Minibinder mutations against an ESX-1 secretion-associated protein

The starting design is a 78-residue minibinder whose two helices lie along a largely helical target, an ESX-1 secretion-associated protein from Mycolicibacterium sp. GF69. All structures and binding outcomes here are computed by a model, not measured.

Target sequence, possibly a single domain: MTLNLEELKKWPPEIADLAQAARDAAANHTDSADFYRSLMRVSTWEGRGAQAAMSAMETSAGDHEAVAENLGRVAATMELVHQDAEDLSRRDDQAHTRRCRHTAGGGRQ

Starting binder: MSDAIDLFTKSIKSNSKVAKGTKELLKENKDDEIVELLTSHHGGIKEFTKKVLKNPIKIKEKAKKERFEQLDKLKKKK

Predicted starting complex, target first:
């Protein structure tokens, strides 16, 4: 199946929405980790057998941080895909208009 | 793609719900219920992570392959 121009134009906005959603979720997981660690830091439970609950909160904080890191990588990946999709779309438009301009430059990387 | 955004939104709502529940259980010193709540949520976080990692990798590889094929066609055709 070949992508047509209309489908190509729809990809960059949807990919950008996905990247933003991943960043929002990553921030939410980071806030969750900070929340549990804040509860643990101000808790006065240490005399009552609350150690299992403290351990569960610490484990939850670690889980949330790991998820936030994974979502950060997801967001970064989607931002790269978004940039590639926009570059392809821009080059199609510019290829019709600016192709003659670029042959004068020479040597580049 | 909208399925992935729904997944992220549900994760945010679930995190908020569990955090609120933990805070309430903490006020009542219900240690066992906190452990049970967070242990259950841990399983949900692991399943969410598996789904998140699979979808973006597939999208990236598909987009990369199609972009390469389209650029290759343009070079061969002039």
């Amino acid at each position: 199946m070949t992508l047509n121009l209309e489908e190509l134009k729809k990809w960059p906005p949807e990919i950008a929405d996905l990247a933003q959603a991943a960043r929002d979720a990553a921030a939410n997981h980071t806030d969750s980790a900070d929340f549990y660690r804040s509860l643990m830091r101000v808790s006065t439970w240490e005399g009552r057998g609350a150690q299992a609950a403290m351990s569960a909160m610490e484990t939850s904080a670690g889980d949330h941080e790991a998820v936030a890191e994974n979502l950060g990588r997801v967001a970064a990946t989607m931002e790269l895909v978004h940039q590639d999709a926009e570059d392809l779309s821009r080059r199609d438009d510019q290829a019709h208009t600016r192709r003659c301009r670029h042959t004068a430059g020479g040597g580049r990387q | 793609m909208s399925d992935a955004i729904d997944l992220f939104t549900k994760s945010i709502k679930s995190n908020s719900k569990v955090a609120k529940g933990t805070k309430e259980l903490l006020k009542e010193n219900k240690d066992d219920e906190i452990v049970e709540l967070l242990t259950s949520h841990h399983g949900g976080i692991k399943e969410f992570t598996k789904k998140v990692l699979k979808n973006p990798i597939k999208i990236k590889e598909k987009a990369k392959k199609e972009r390469f094929e389209q650029l290759d066609k343009l070079k061969k055709k002039k």

The binder's first helix runs from target Leu18 to Trp45, with nonpolar contacts on either side of hydrogen bonds to Asn28 and His29. Its second helix returns along the target from Trp45 to Leu88. Each design is made from, and compared with, the best so far, called the parent sequence. Mutations always refer to the binder.

Under Q70H, predicted binding to the target is about the same. Gln70, in the second helix, only grazes target Leu3, whereas histidine meets Leu8 and Leu88 and hydrogen-bonds to Asp92. Binder Met1 also picks up target Trp11. The added contacts bring no clear benefit, and Gln70 stays.

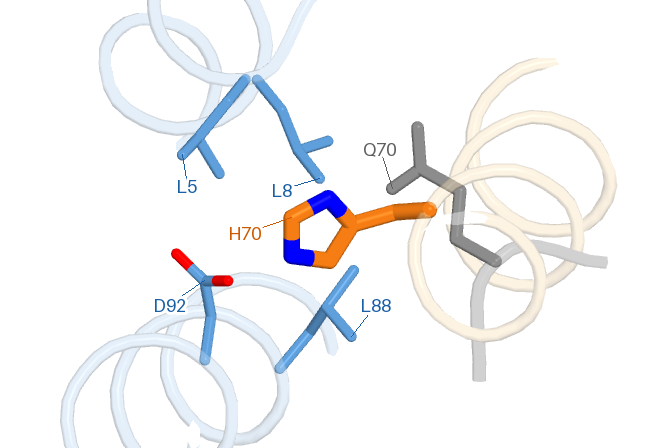
Q70H near target Leu8, Leu88 and Asp92, with the old side chain gray, the new one orange and target residues blue. The close-ups each come from a single predicted structure, whose polar contacts are dashed; only those that persist from model to model count as bonds in the text.

Following V18F and I45V, the binder is predicted to bind more weakly. In the parent, Val18 of the first helix brushes target Tyr36, and Ile45 of the second rests against target Asp63. One side chain grows and the other shrinks, but with no reliable model of the complex, neither can be blamed. Both are dropped.

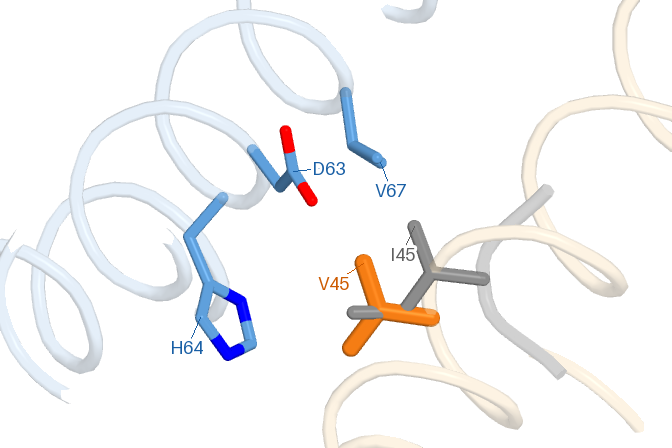
I45V with target Asp63, His64 and Val67.

Probably, N15G, N29M and L74E leave the binder holding the target less tightly, and the model settles on no clear arrangement. Asn15 hydrogen-bonds to target Asn28 and His29 and touches His64. Glycine cannot make those side-chain bonds and tends to destabilize helices, so it is a plausible cause. Loop residue Asn29 only skims target Trp45, and Leu74 has no lasting contact, though either mutation could contribute. None is kept.

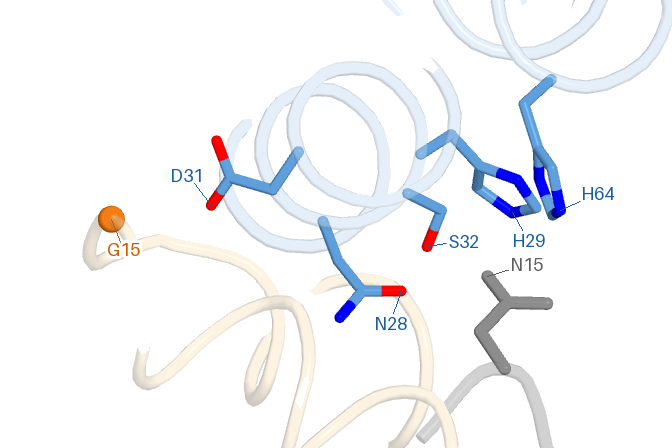
N15G on the parent's pose, with target Asn28, His29 and His64.

As a result of S11H, A19W and Q70Y, predicted affinity decreases. Ser11 hydrogen-bonds to target His29, Ala19 sits against target Phe35, and Gln70 lies at the fringe. Rings replacing the two small first-helix residues may crowd the interface, but the new placement is too uncertain to show it. The parent sequence stands.

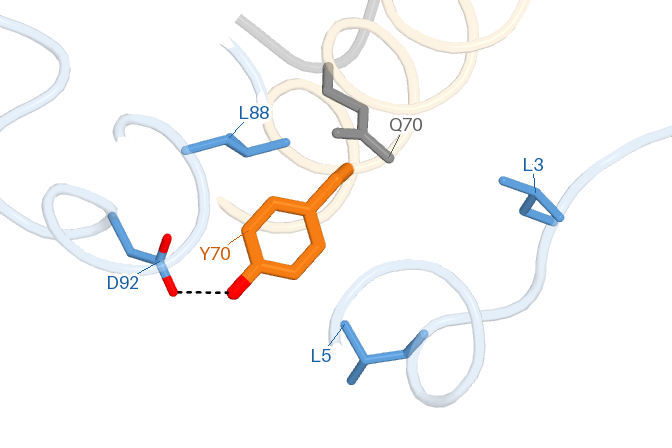
Q70Y with target Leu3, Leu5, Leu88 and Asp92.

M1H and I45H, when placed in the parent sequence, shift predicted binding unfavorably. Terminal Met1 lies against target Glu14, and Ile45 against target Asp63. Histidine might seem a good partner for these acids, but it is mostly uncharged at neutral pH and shaped unlike either original residue. No dependable complex emerges, and both mutations are discarded.

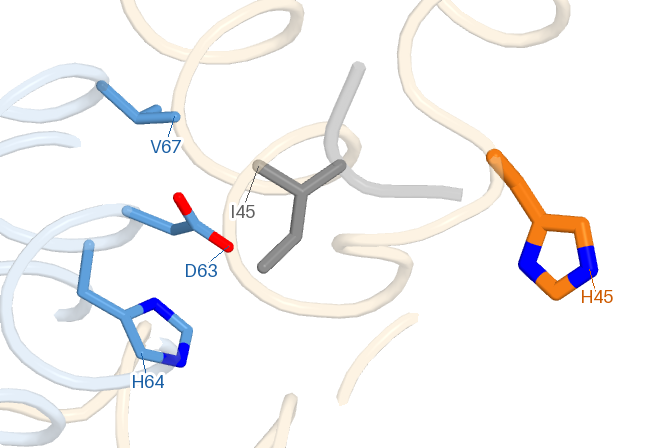
I45H on the parent's pose, with target Asp63, His64 and Val67.

Predicted binding, given F8M, V18F and A19S, drops. Phe8 covers a nonpolar patch formed by target Ala21, Ala22, Ala25 and Leu71. The design trades that ring for a flexible chain, adds bulk near target Tyr36 and puts a hydroxyl beside target Phe35. Without a trustworthy structure these effects cannot be separated, and none of the mutations is retained.

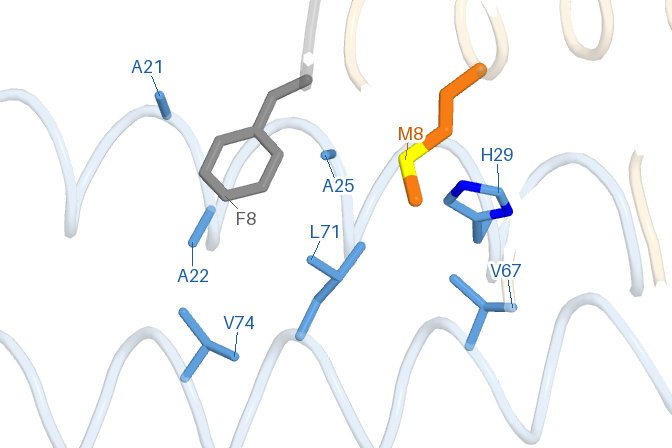
F8M on the parent's pose, with target Ala21, Ala22, Ala25 and Leu71.

Under N29S and I45D, modelled binding is worse, and the binder's position is unresolved. Serine shortens the loop residue near target Trp45, while aspartate brings a negative charge toward target Asp63. Repulsion is possible, but designs with valine or histidine at position 45 also lose ground, so losing isoleucine's shape could be a common factor. Each includes another mutation, leaving the question open. The parent is unchanged.

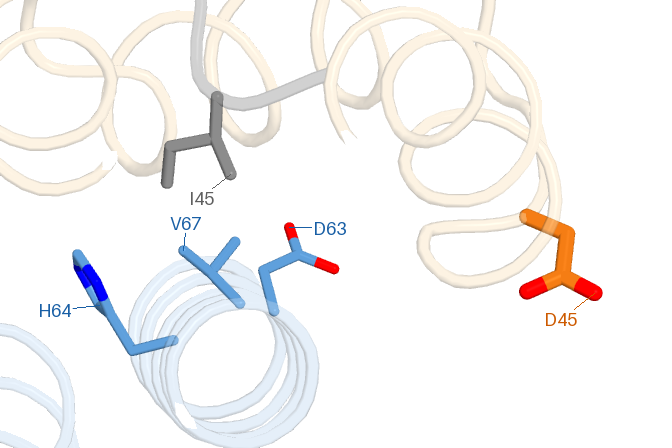
I45D on the parent's pose, with target Asp63, His64 and Val67.

Following L38Y, the binder is expected to bind more weakly. Leu38, in the second helix, nestles among target Tyr36, Ala56, Met57 and Ser60. The tyrosine version yields no convincing complex. Since this is the only mutation, the site appears sensitive to side-chain shape, and leucine stays.

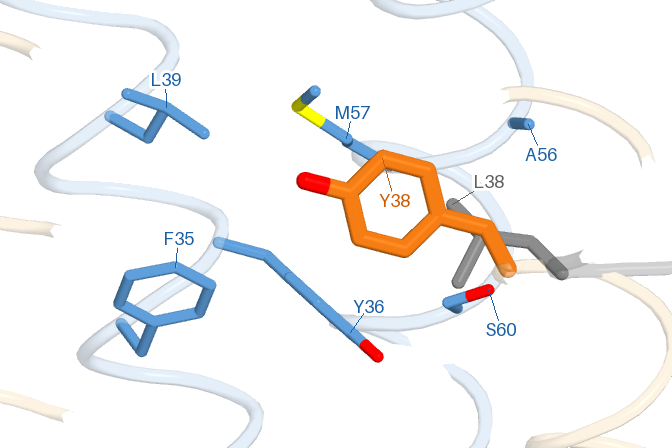
L38Y with target Tyr36, Ala56, Met57 and Ser60.

L26F probably leaves the binder holding the target more tightly. Leu26, late in the first helix, touches target Leu39 and Trp45. Phenylalanine keeps both and also reaches Val42, Ser43 and Met57, suggesting that its broad ring fills a mostly hydrophobic hollow that leucine only partly occupies. This design becomes the parent sequence.

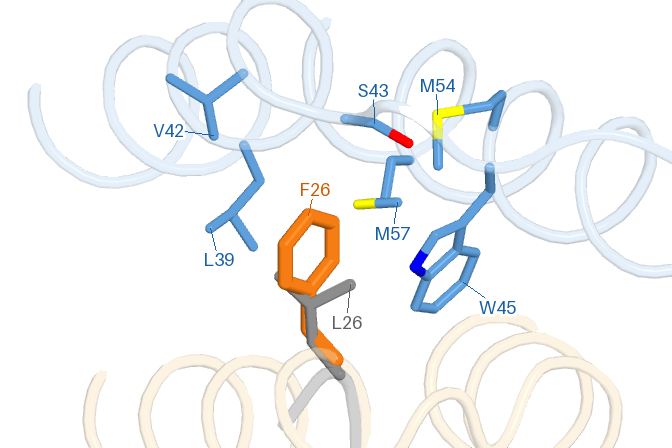
L26F with target Leu39, Val42, Ser43, Trp45 and Met57.

As a result of N29S alone, predicted affinity decreases sharply. In the Phe26 parent, loop residue Asn29 both leans on target Trp45 and hydrogen-bonds to it. Serine may be too short to do the same, or may alter the turn between the helices, though the model gives no firm structure to check. Asn29 is retained.

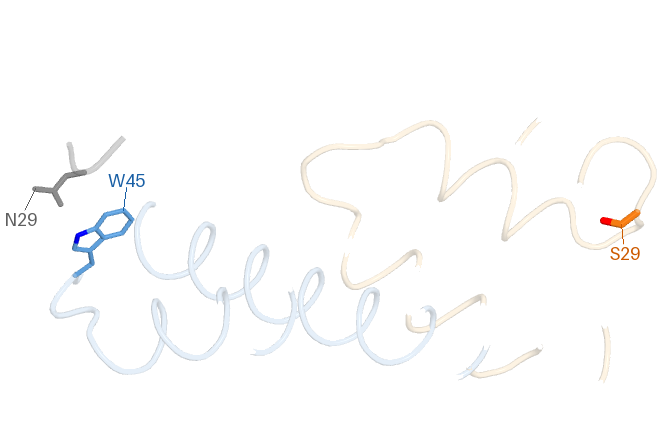
N29S on the parent's pose, with target Trp45.

L38I and L71R, introduced into the parent sequence, move predicted binding in an unfavorable direction, with no well-defined complex. Binder Leu71 has no persistent target contact in this parent, while Leu38 still sits among target Tyr36, Ala56, Met57 and Ser60. Isoleucine is the same size but branches nearer the backbone. Together with the tyrosine result, this suggests a preference for leucine's shape, although L71R may share responsibility. Neither is carried forward.

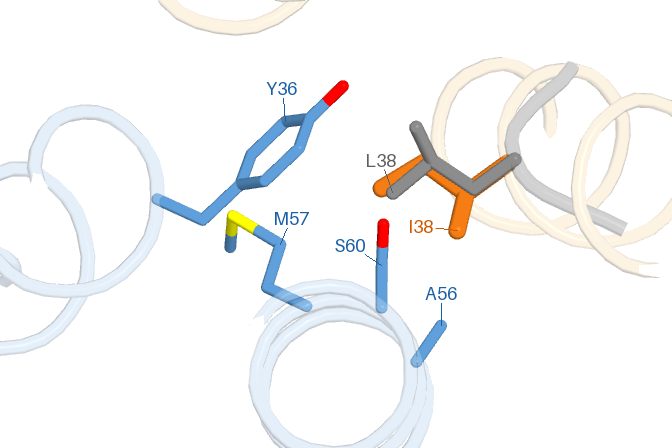
L38I with target Tyr36, Ala56, Met57 and Ser60.

Computed binding, given H42R and A63V, rises. Both lie in the second helix. His42 hydrogen-bonds to target Asp63, whereas the positively charged arginine forms a salt bridge with it and also lies against Thr59. Binder Ala63 scarcely reaches target Val81, while the larger valine engages Trp11, Ile15 and Val81. Charge pairing and fuller hydrophobic packing could each help, even as binder Lys60 loses target Thr77. Both mutations join the parent sequence.

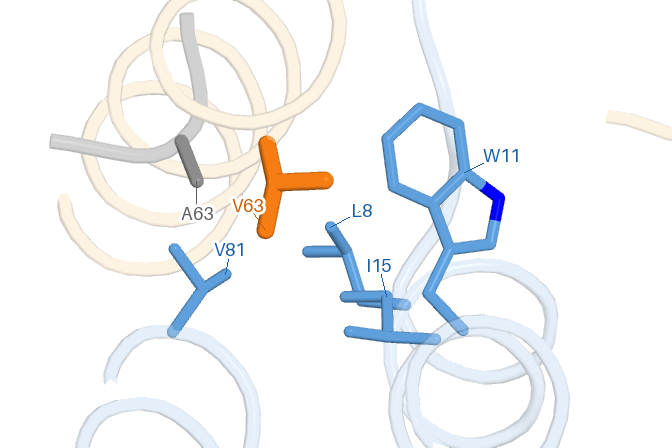
A63V with target Trp11, Ile15 and Val81.

Under D31K and P56T, predicted binding is much better. At the start of the second helix, Asp31 contacts target Trp45 and Gly49 and hydrogen-bonds to the backbone of Ala50. Lysine gives up that bond but lies along all three, as its long hydrocarbon stem allows. Farther on, Pro56 touches target Val74, whereas threonine meets Thr77 and Met78. Removing proline may also relax the helix.

Elsewhere, binder Val52 gains target Val74 and Gln70 gains target Leu88, while Ile34, Ile45 and Val63 lose target Ala53, Asp63 and Ile15, respectively. The helix seems to settle differently, but the contacts do not readily explain so large a gain or apportion it. Both mutations are carried forward.

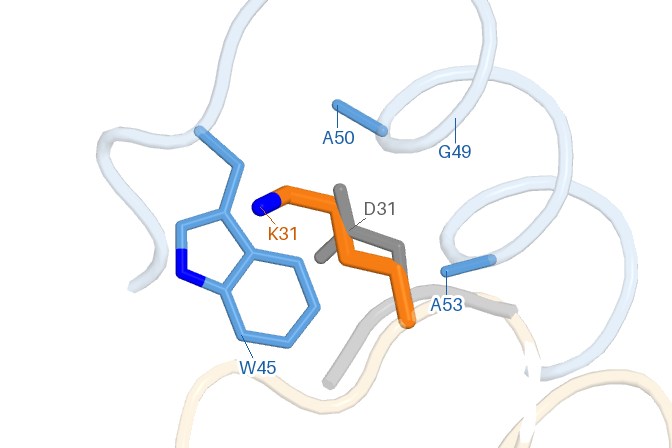
D31K with target Trp45, Gly49 and Ala50.

Following F8L, T49L and E66R, the binder is predicted to bind about as strongly as before. Leu8 keeps target Ala21, Ala22 and Ala25 but misses Leu18 and Leu71, which phenylalanine reaches. In the second helix, Leu49 firms up threonine's faint contact with target Asn70, and Arg66 does the same for glutamate's with target Trp11. Binder Ile12 also gains target Asp24, and Arg42 adds packing against target Asp63. Gains and losses may cancel, and the parent is kept.

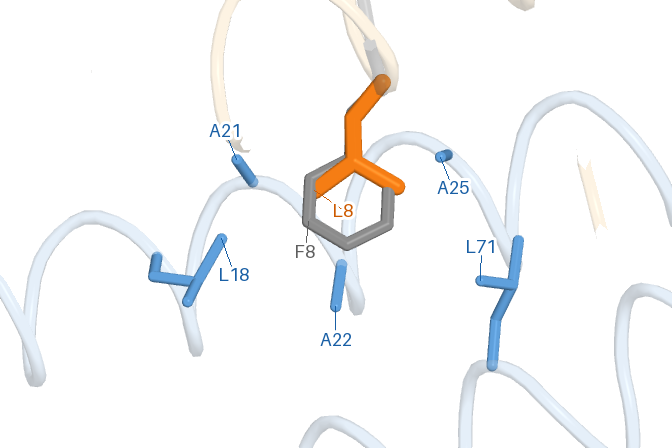
F8L with target Leu18, Ala21, Ala22, Ala25 and Leu71.

A4F, S16N and R67K together probably tighten the binder's hold on the target. In the first helix, Phe4 offers target Leu18 more nonpolar surface than alanine does, and Asn16 hydrogen-bonds to target Asn28, which serine hardly reaches. In the second, Lys67 preserves arginine's salt bridge to target Asp84 and its contact with Leu88, without the close approach to positively charged Arg91. Binder Ile59 also gains target Ile15, and Glu66 gains target Leu88. Any of these changes could help, and all three mutations enter the parent sequence.

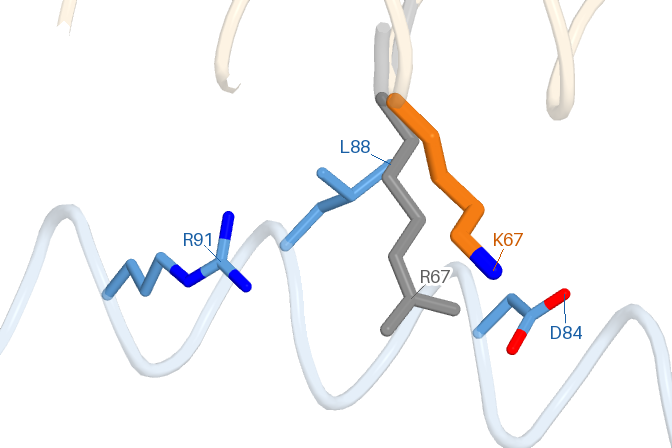
R67K with target Asp84, Leu88 and Arg91.

With K73Q, predicted affinity holds roughly steady. Lys73, near the end of the second helix, has no consistent target contact, and glutamine merely brushes target Met1. The charge at this peripheral position seems to matter little, and lysine stays.

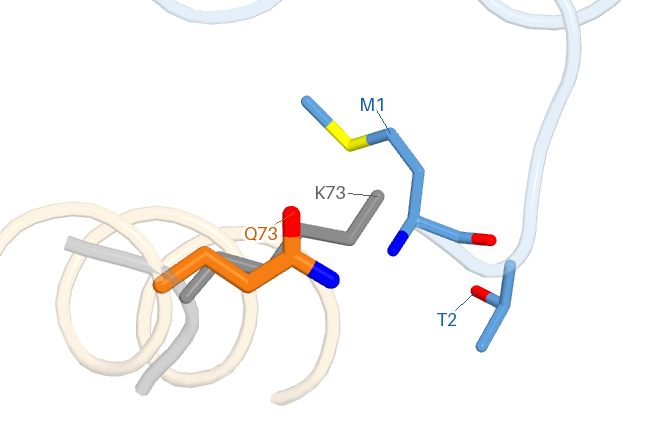
K73Q with target Met1 and Thr2.

The best design overall carries A4F, S16N, L26F, D31K, H42R, P56T, A63V and R67K. It is predicted to bind far better than the starting design, through a confidently modelled interface.

Best binder: MSDFIDLFTKSIKSNNKVAKGTKELFKENKKDEIVELLTSHRGGIKEFTKKVLKNTIKIKEKVKKEKFEQLDKLKKKK

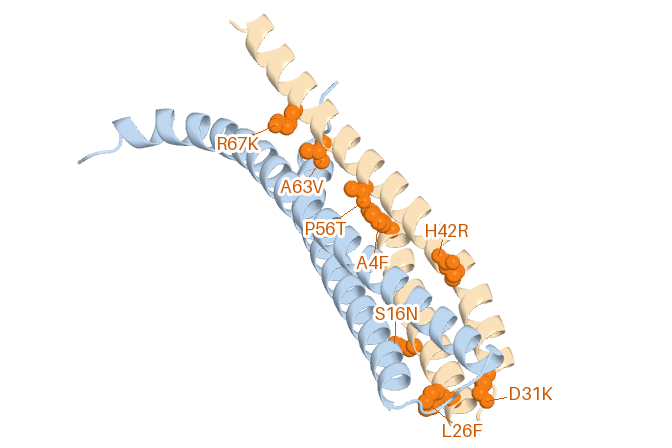
The whole final complex, with the target pale blue, the binder pale orange and side chains that differ from the start as orange spheres.

Against this target, the predictions favor an extended nonpolar face with a few well-placed polar partners. The clearest evidence, from single mutations, supports binder Phe26 beside target Leu39, Trp45 and Met57, Asn29 bonded to target Trp45, and Leu38 between target Tyr36 and Met57. Binder Phe8 covers the target's alanine patch, although leucine is tolerated there alongside other changes, and Ser11 and Asn15 supply hydrogen bonds around target Asn28 and His29.

In combination, the predictions also favor positive side chains at binder positions 42 and 67, facing target Asp63 and Asp84, larger hydrophobic residues at 4 and 63, asparagine at 16, and Lys31 together with Thr56. They argue against serine at 29 and tyrosine at 38 and, less directly, against isoleucine at 38, glycine at 15, bulky rings at 11, 18 and 19, and replacing Ile45. Extra contacts at the edge, such as those from histidine at 70, offer little predicted benefit.